# A minibinder for a Knr4/Smi1-like protein

The target is a bacterial Knr4/Smi1-like domain-containing protein.

Target sequence: MLSQKIINKILETGFYFDDEFDFEKNKIVLTQESREWFRDNLGLKYLNSAFVDFYSFCSGGCGPNDNADCLYGLEEICEDYKQSFHADDYPNITDRYLQISSIEGEGSYFYDKKTDAVYDVDWGDMDDFMAGRLKPIFTSFYDFLEWYYSEED

Starting binder sequence: SYRKQYEKLVRRIEKAMKRTFEVADEVEKAGGKDEDLKKRLRFLLKGHYKDFLWAKKKALRVPDEEIKKQMLKEINEALEVLKRLSQ

Computed backbone of the complex, before any changes:
């Protein structure tokens, strides 16, 4: 579940879906059917997660941190899930990983559906990534979001 | 602000194009025989083209008409270059 701090920062961006938010309780409104959509369309196993909460509510875009990649919205994640850029070289990549950011430079953020971790993968390191030899930049999607929406000074 | 978003877009385009041209030059220097370099170039061309189409979709929703026009100009120019490099 997302913290009030993260929710408030998403609201400040304007990149969210009104139907998925209760403004009186300052809470994301998410039905079991909406959670099950993620299992059925992205192959997620864990539906009670910050990933599902975030993508049910936030429509993607660039965050406040100039050094971070811009995040895909759910439409772009689904497009890559159906046909990954990497499928010719790594045909099973979407069984485990979802690409969640644009390709800025030579890399992207990947969400690990098995562990909830986020990786920042240079595509020259894809063999090491798929072999399990890379470390994630965050071990949970919640921690990634807290970093992603941190303020710059 | 939309001005700050525009500046970030320009930096993203400049970084992407610089790297794409560098790898394209390396492919040519290798006489087209380095399969890893060719794979890298294919990824850069396809990946950035997709990302800039996405950026165009986002730019079309920018309410500041002057910034929107500037964003679209930069994006369309980048898309044209990537298209030419791909063929």
């Amino acid at each position: 579940m997302l913290s009030q701090k993260i929710i408030n920062k998403i609201l400040e961006t304007g990149f969210y879906f009104d139907d998925e938010f209760d403004f009186e309780k300052n809470k994301i409104v998410l039905t079991q059917e909406s959670r099950e959509w993620f299992r059925d369309n992205l192959g997620l196993k864990y539906l009670n997660s910050a990933f599902v909460d975030f993508y049910s509510f936030c429509s993607g875009g660039c965050g406040p941190n100039d050094n971070a990649d811009c995040l895909y919205g759910l439409e772009e994640i689904c497009e890559d899930y159906k046909q990954s850029f990497h499928a010719d070289d790594y045909p099973n990549i979407t069984d485990r990983y979802l690409q969640i950011s644009s390709i800025e430079g030579e890399g992207s953020y990947f969400y690990d559906k098995k562990t909830d971790a986020v990786y920042d993968v240079d595509w020259g390191d894809m063999d090491d990534f798929m072999a399990g030899r890379l470390k994630p930049i965050f071990t949970s999607f919640y921690d990634f979001l807290e970093w992603y929406y941190s303020e710059e000074d | 602000s939309y001005r700050k978003q525009y500046e970030k877009l320009v930096r993203r385009i400049e970084k992407a194009m610089k790297r794409t041209f560098e790898v394209a030059d390396e492919v040519e220097k290798a006489g087209g025989k380095d399969e890893d370099l060719k794979k890298r170039l294919r990824f850069l061309l396809k990946g950035h083209y997709k990302d800039f189409l996405w950026a165009k979709k986002k730019a079309l929703r920018v309410p500041d008409e002057e910034i929107k026009k500037q964003m679209l100009k930069e994006i369309n120019e980048a898309l044209e270059v990537l298209k030419r490099l791909s063929q």

All structures and changes in binding described here are computed by a model, and none is measured.

## The target's loops at D66 and E106

What follows from R to K at binder position 11 and L to F at position 44? R11 forms a salt bridge with target D66, and L44 rests against target E106.

Predicted binding is essentially unchanged, so the starting sequence remains the best design so far. K11 keeps the bridge and F44 adds contact with target W123, while binder W54 loses target G61. Both substitutions preserve side-chain character, which may be why they are tolerated.

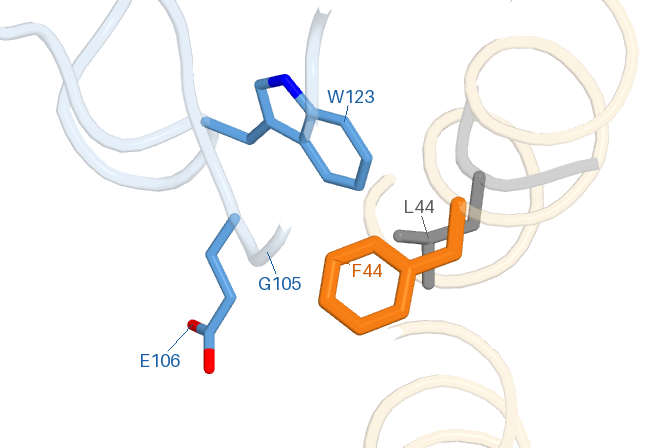
L to F at position 44 near target G105, E106 and W123, with the old side chain gray, the new one orange and target residues blue. Only one of the repeated predictions is pictured each time, with dashes for its possible hydrogen bonds; a bond that most other predictions lack is treated as absent in the text.

## The middle of binder helix 2

How does the binder respond to G to L at position 47 and K to S at position 58? G47 grazes target F85 and I103, and K58 hydrogen-bonds to the backbone of target S59.

Predicted binding is greatly reduced, and the model cannot place the binder reliably. Leucine may crowd a spot where glycine lets the helix approach closely, and serine may be too short to reach S59.

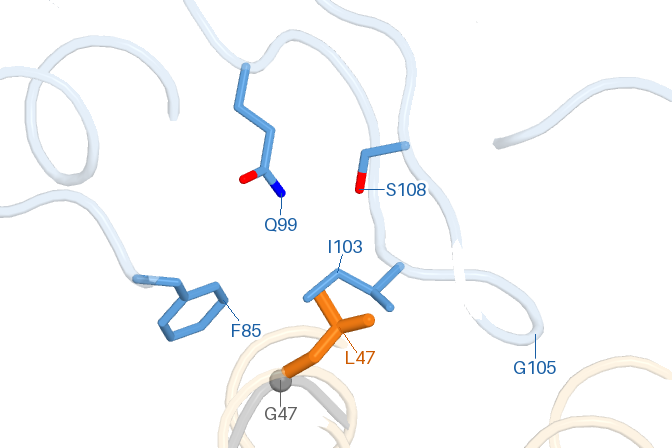
G to L at position 47, overlaid on the earlier pose near target F85, Q99 and I103.

What about L to Y at position 44 with D to I at position 51? L44 touches target E106. D51 lies against target S102 and I103, hydrogen-bonding to the target's Y72 and I103 backbone.

This design is far less likely to bind, by the model, and has no dependable bound structure. Isoleucine cannot make aspartate's side-chain hydrogen bonds, a plausible cause, though the tyrosine may contribute.

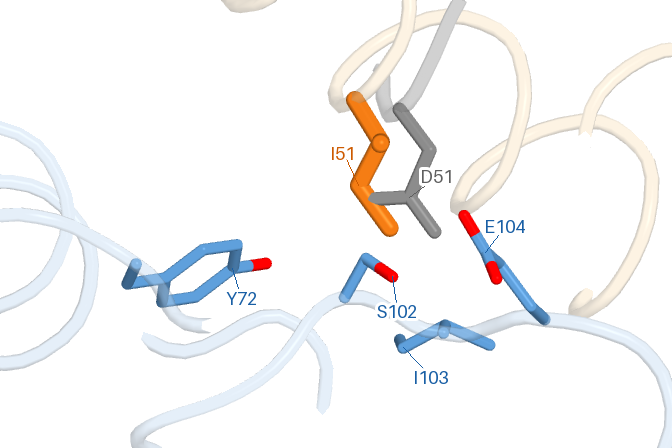
D to I at position 51, with target Y72, S102, I103 and E104.

What is the effect of G to M at position 47 and K to S at position 50? G47 sits close to target F85 and I103, while K50 lies along F85 and pairs with target D80.

The pair is predicted to destabilize the complex severely, leaving the binder's placement uncertain. Methionine probably needs more room than is available, and serine lacks the charge and length that suit D80 and F85.

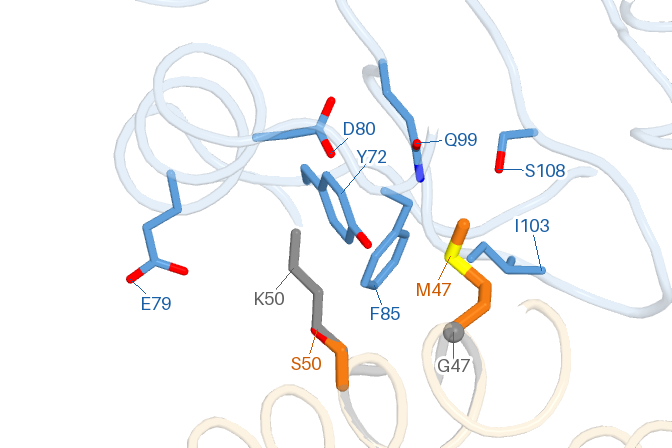
K to S at position 50 and G to M at position 47, overlaid on the earlier pose near target D80, F85 and I103.

How do G to Y at position 47 and D to Y at position 51 fare? The glycine skims target F85 and I103, and the aspartate hydrogen-bonds to target Y72 and I103.

Predicted binding falls steeply, and no trustworthy arrangement emerges. The rings may be too bulky for this closely fitting stretch of helix, which also loses its carboxylate.

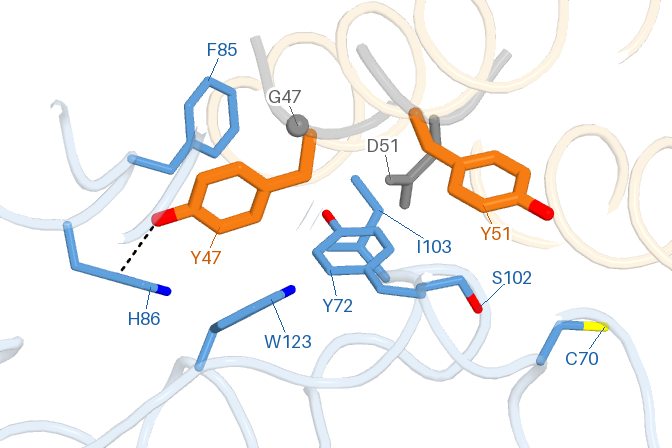
G to Y at position 47 and D to Y at position 51, near target Y72, F85, S102 and I103.

What happens with K to I at position 39 and F to I at position 43? K39 forms a salt bridge with target D89, and F43 nestles among target F85, H86 and W123.

By the model, the design is less likely to bind. Its contacts cannot be assigned with confidence, but isoleucine offers neither a charge for D89 nor a flat ring for the aromatic cluster, and either loss could matter.

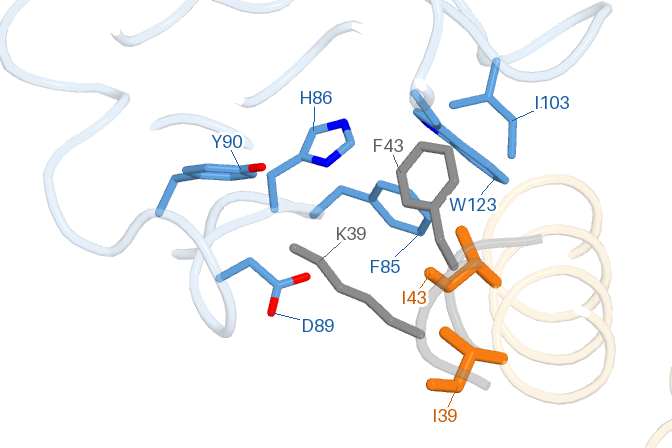
F to I at position 43 and K to I at position 39, near target F85, H86, D89 and W123.

What comes of L to P at position 44 and D to S at position 51? L44 meets target E106, while D51 links target Y72 and the backbone of target I103.

Predicted binding is reduced, with no reliable bound arrangement, and the starting sequence is still the best design so far. Proline may distort helix 2, and serine, although polar, may not span aspartate's partners.

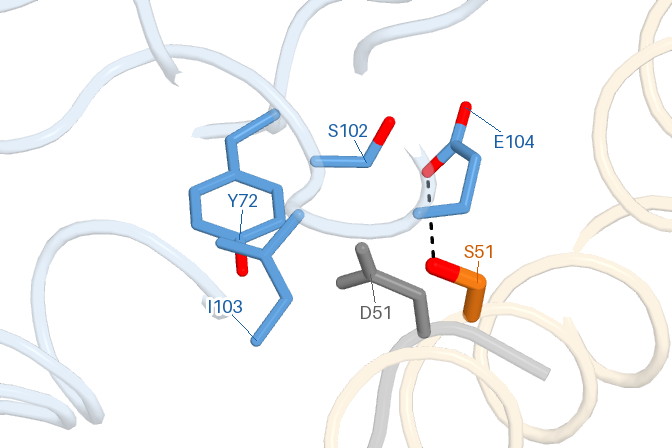
D to S at position 51, with target Y72, S102, I103 and E104.

## Binder helix 1 and the end of helix 2

What do R to K at position 11 and R to K at position 61 do together? R11 pairs with target D66, and R61 has no lasting target contact.

They are predicted to stabilize the complex greatly, and both are carried forward in the best design so far. K11 retains D66, and K61 forms a salt bridge with target E75. Binder S1 and Y2 gain hydrogen bonds to the backbones of target E12 and G14, although K8 and D51 lose some contacts. The gains may explain the result, but neither substitution is tested alone.

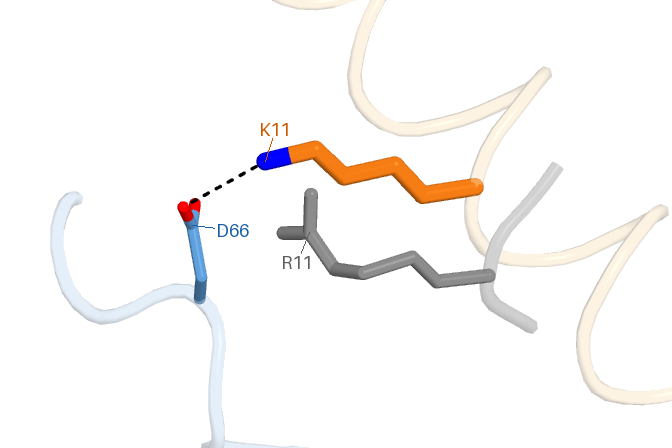
R to K at position 11, beside target D66.

On this background, what follows from W to H at position 54 and K back to R at position 61? W54 lies against target Y72 and E76, and K61 pairs with target E75.

Predicted binding is much reduced. Yet H54 keeps both neighbors and adds a hydrogen bond to target E79, while R61 still reaches E75. These contacts do not explain the drop, though tryptophan's broader surface may matter.

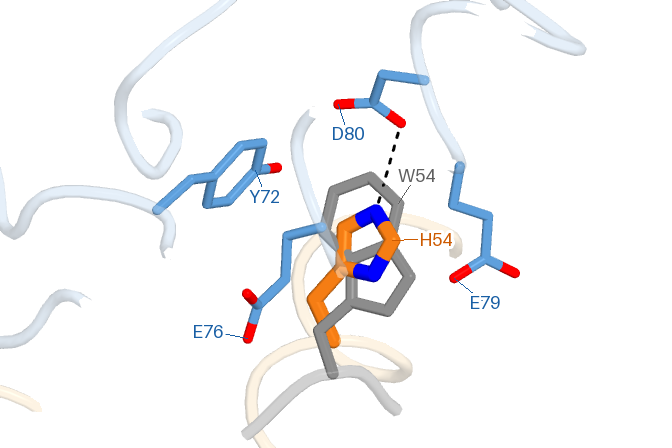
W to H at position 54, with target Y72, E76, E79 and D80.

How does a design with K to Y at position 8 and W to K at position 54 compare? K8 touches target C62, hydrogen-bonds to the target's G63 backbone and pairs with target D66. W54 covers target Y72 and E76.

It is much less likely to bind, by the model, which finds no convincing placement. Losing the charge at position 8, the ring at position 54, or both could be responsible.

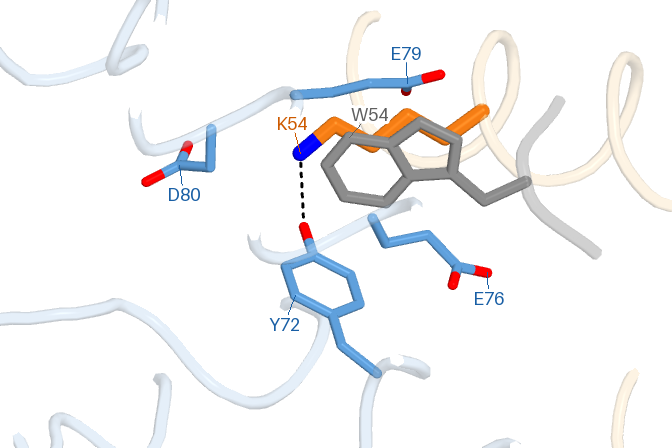
W to K at position 54, with target Y72, E76, E79 and D80.

What results from K to M at position 8 and K to V at position 46? K8 engages target C62, G63 and D66, and K46 leans on target F85.

The substitutions are predicted to destabilize the complex strongly. V46 still meets F85, but M8 merely touches D66, without lysine's salt bridge or hydrogen bond. Binder S1 and Y2 also lose their hydrogen bonds. This suggests that the target loop prefers a charged amine to a nonpolar chain of similar length.

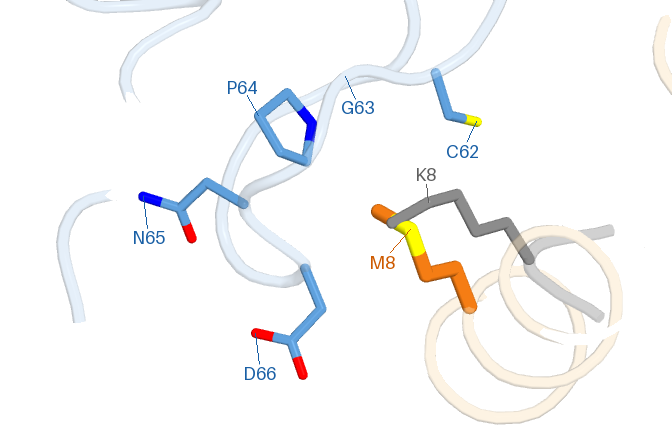
K to M at position 8, beside the target loop from C62 to D66.

## The target's loops around I103 and F15

What is the outcome of D to Y at position 51 with K to V at position 58? D51 hydrogen-bonds to target Y72 and I103. K58 contacts target F15 and G60 and bonds to the target's S59 backbone.

Predicted binding drops sharply. Y51 trades the original hydrogen bonds for one to target E104, and V58 retains only F15. Helix 1 contacts shift too, with binder R12 gaining backbone partners and K11 losing target D66. The larger side chain at position 51 may change how the binder sits.

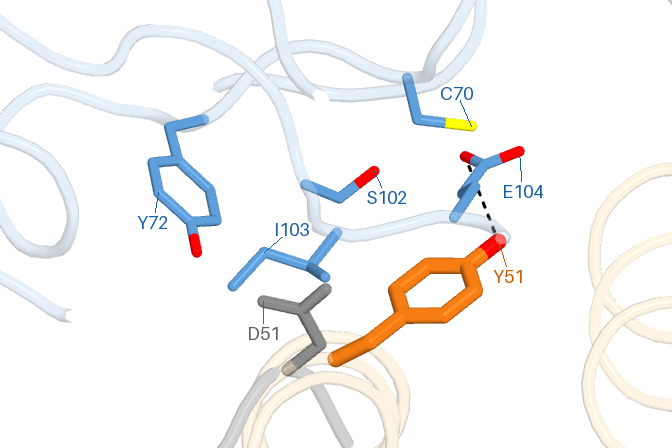
D to Y at position 51, with target C70, Y72, S102, I103 and E104.

What about H to M at position 48 and D to I at position 51? H48 rests on target I103, whose backbone bonds to D51, as does target Y72.

The model rates this design far less likely to bind. I51 contacts target E104 instead, M48 only brushes it, and binder K39 and K50 lose their salt bridges. Releasing I103 may loosen much of helix 2.

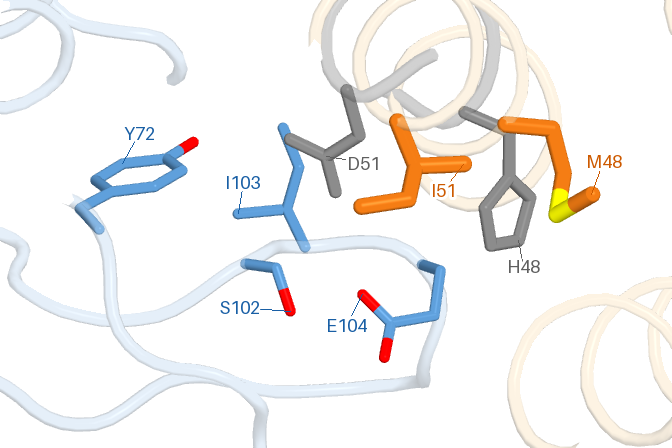
D to I at position 51 and H to M at position 48, with target Y72, S102, I103 and E104.

How do Y to I at position 2 and L to A at position 44 affect the complex? Y2 lies against target G14 and F15 and hydrogen-bonds to the G14 backbone. In the best design so far, L44 touches target E106 and W123.

They are predicted to destabilize it. I2 keeps the packing without the hydrogen bond, and A44 scarcely reaches W123. Despite new contacts along helix 1, binder K11 and K39 lose salt bridges. The smaller side chains probably fit less snugly.

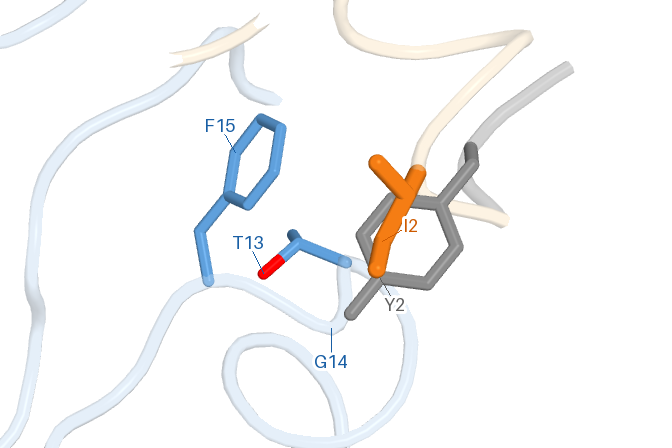
Y to I at position 2, with target T13, G14 and F15.

## The target's acidic helix

What happens with R to A at position 40 and K to F at position 57? R40 forms a salt bridge with target E106, as K57 does with target E79.

A large reduction in binding is predicted. A40 only skims target W123, F57 finds no steady partner, and binder W54 loses target Y72. Removing positive charges opposite acidic residues is the likely cost, even though binder K58 gains a bridge to target E76.

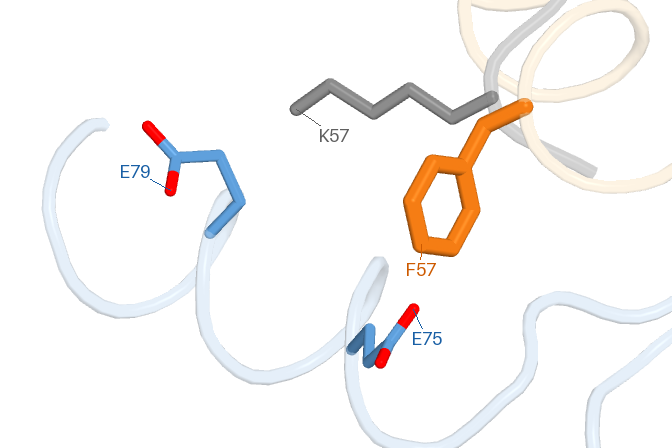
K to F at position 57, with target E75 and E79.

What do W to K at position 54 and K to Y at position 57 bring? W54 sits against target Y72 and E76, and K57 pairs with target E79.

Binding becomes far less likely, by the model. K54 keeps tryptophan's neighbors but forms no salt bridge, Y57 makes no lasting contact, and binder S1 and Y2 lose their hydrogen bonds. The placement of ring and charge appears to matter, since the design still has one of each here.

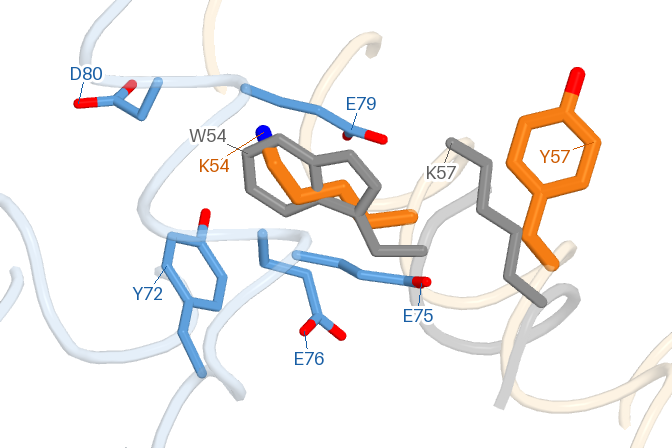
W to K at position 54 and K to Y at position 57, near target Y72, E75, E76 and E79.

How does the binder respond to K to R at position 50 and K to R at position 57? K50 pairs with target D80, and K57 with target E79.

Predicted binding is improved, and both substitutions are kept. R50 retains D80, hydrogen-bonds to target Y72 and lies against target F85. R57 bridges target E75, E76 and E79. Arginine's broad charged group probably helps by reaching several partners at once, though the contributions of the two positions cannot be separated.

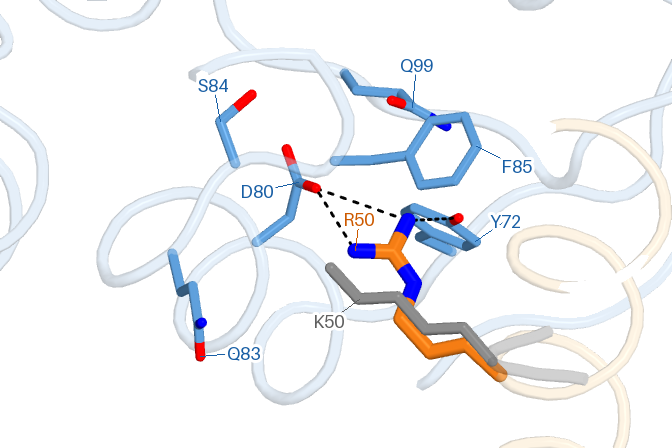
K to R at position 50, near target Y72, D80 and F85.

## The whole interface

The best design overall carries R to K at positions 11 and 61 and K to R at positions 50 and 57. Its predicted binding is greatly improved over the start, and its interface is modelled with confidence.

Final binder sequence: SYRKQYEKLVKRIEKAMKRTFEVADEVEKAGGKDEDLKKRLRFLLKGHYRDFLWAKRKALKVPDEEIKKQMLKEINEALEVLKRLSQ

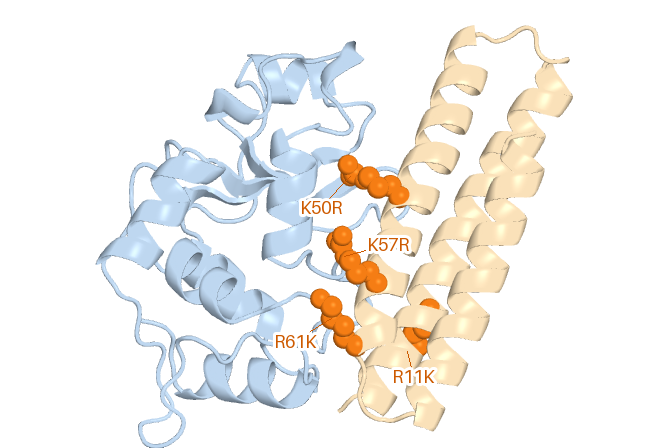
The final complex, with the target pale blue, the binder pale orange and side chains that differ from the start as orange spheres.

The predictions favor positive side chains facing this target's acidic surface. These are lysines at binder positions 8 and 11 for target D66, at 39 for D89 and at 61 for E75, with arginines at 19 and 40 for E106, at 50 for D80 and at 57 for E75, E76 and E79.

They also favor aromatic packing by binder F43 against target F85 and W123, H48 against target I103, and W54 against target Y72, along with a sizable hydrophobic residue at position 44. Hydrogen bonds to the target's backbone come from binder Y2, K8, K58 and D51, and every design that replaces this aspartate is predicted to bind less well.

Because the substitutions come in pairs, preferences at single positions remain inferences. With that caution, the predictions argue against bulk in place of G47, proline within helix 2, smaller side chains in place of F43 or W54, and uncharged replacements for the residues that form salt bridges.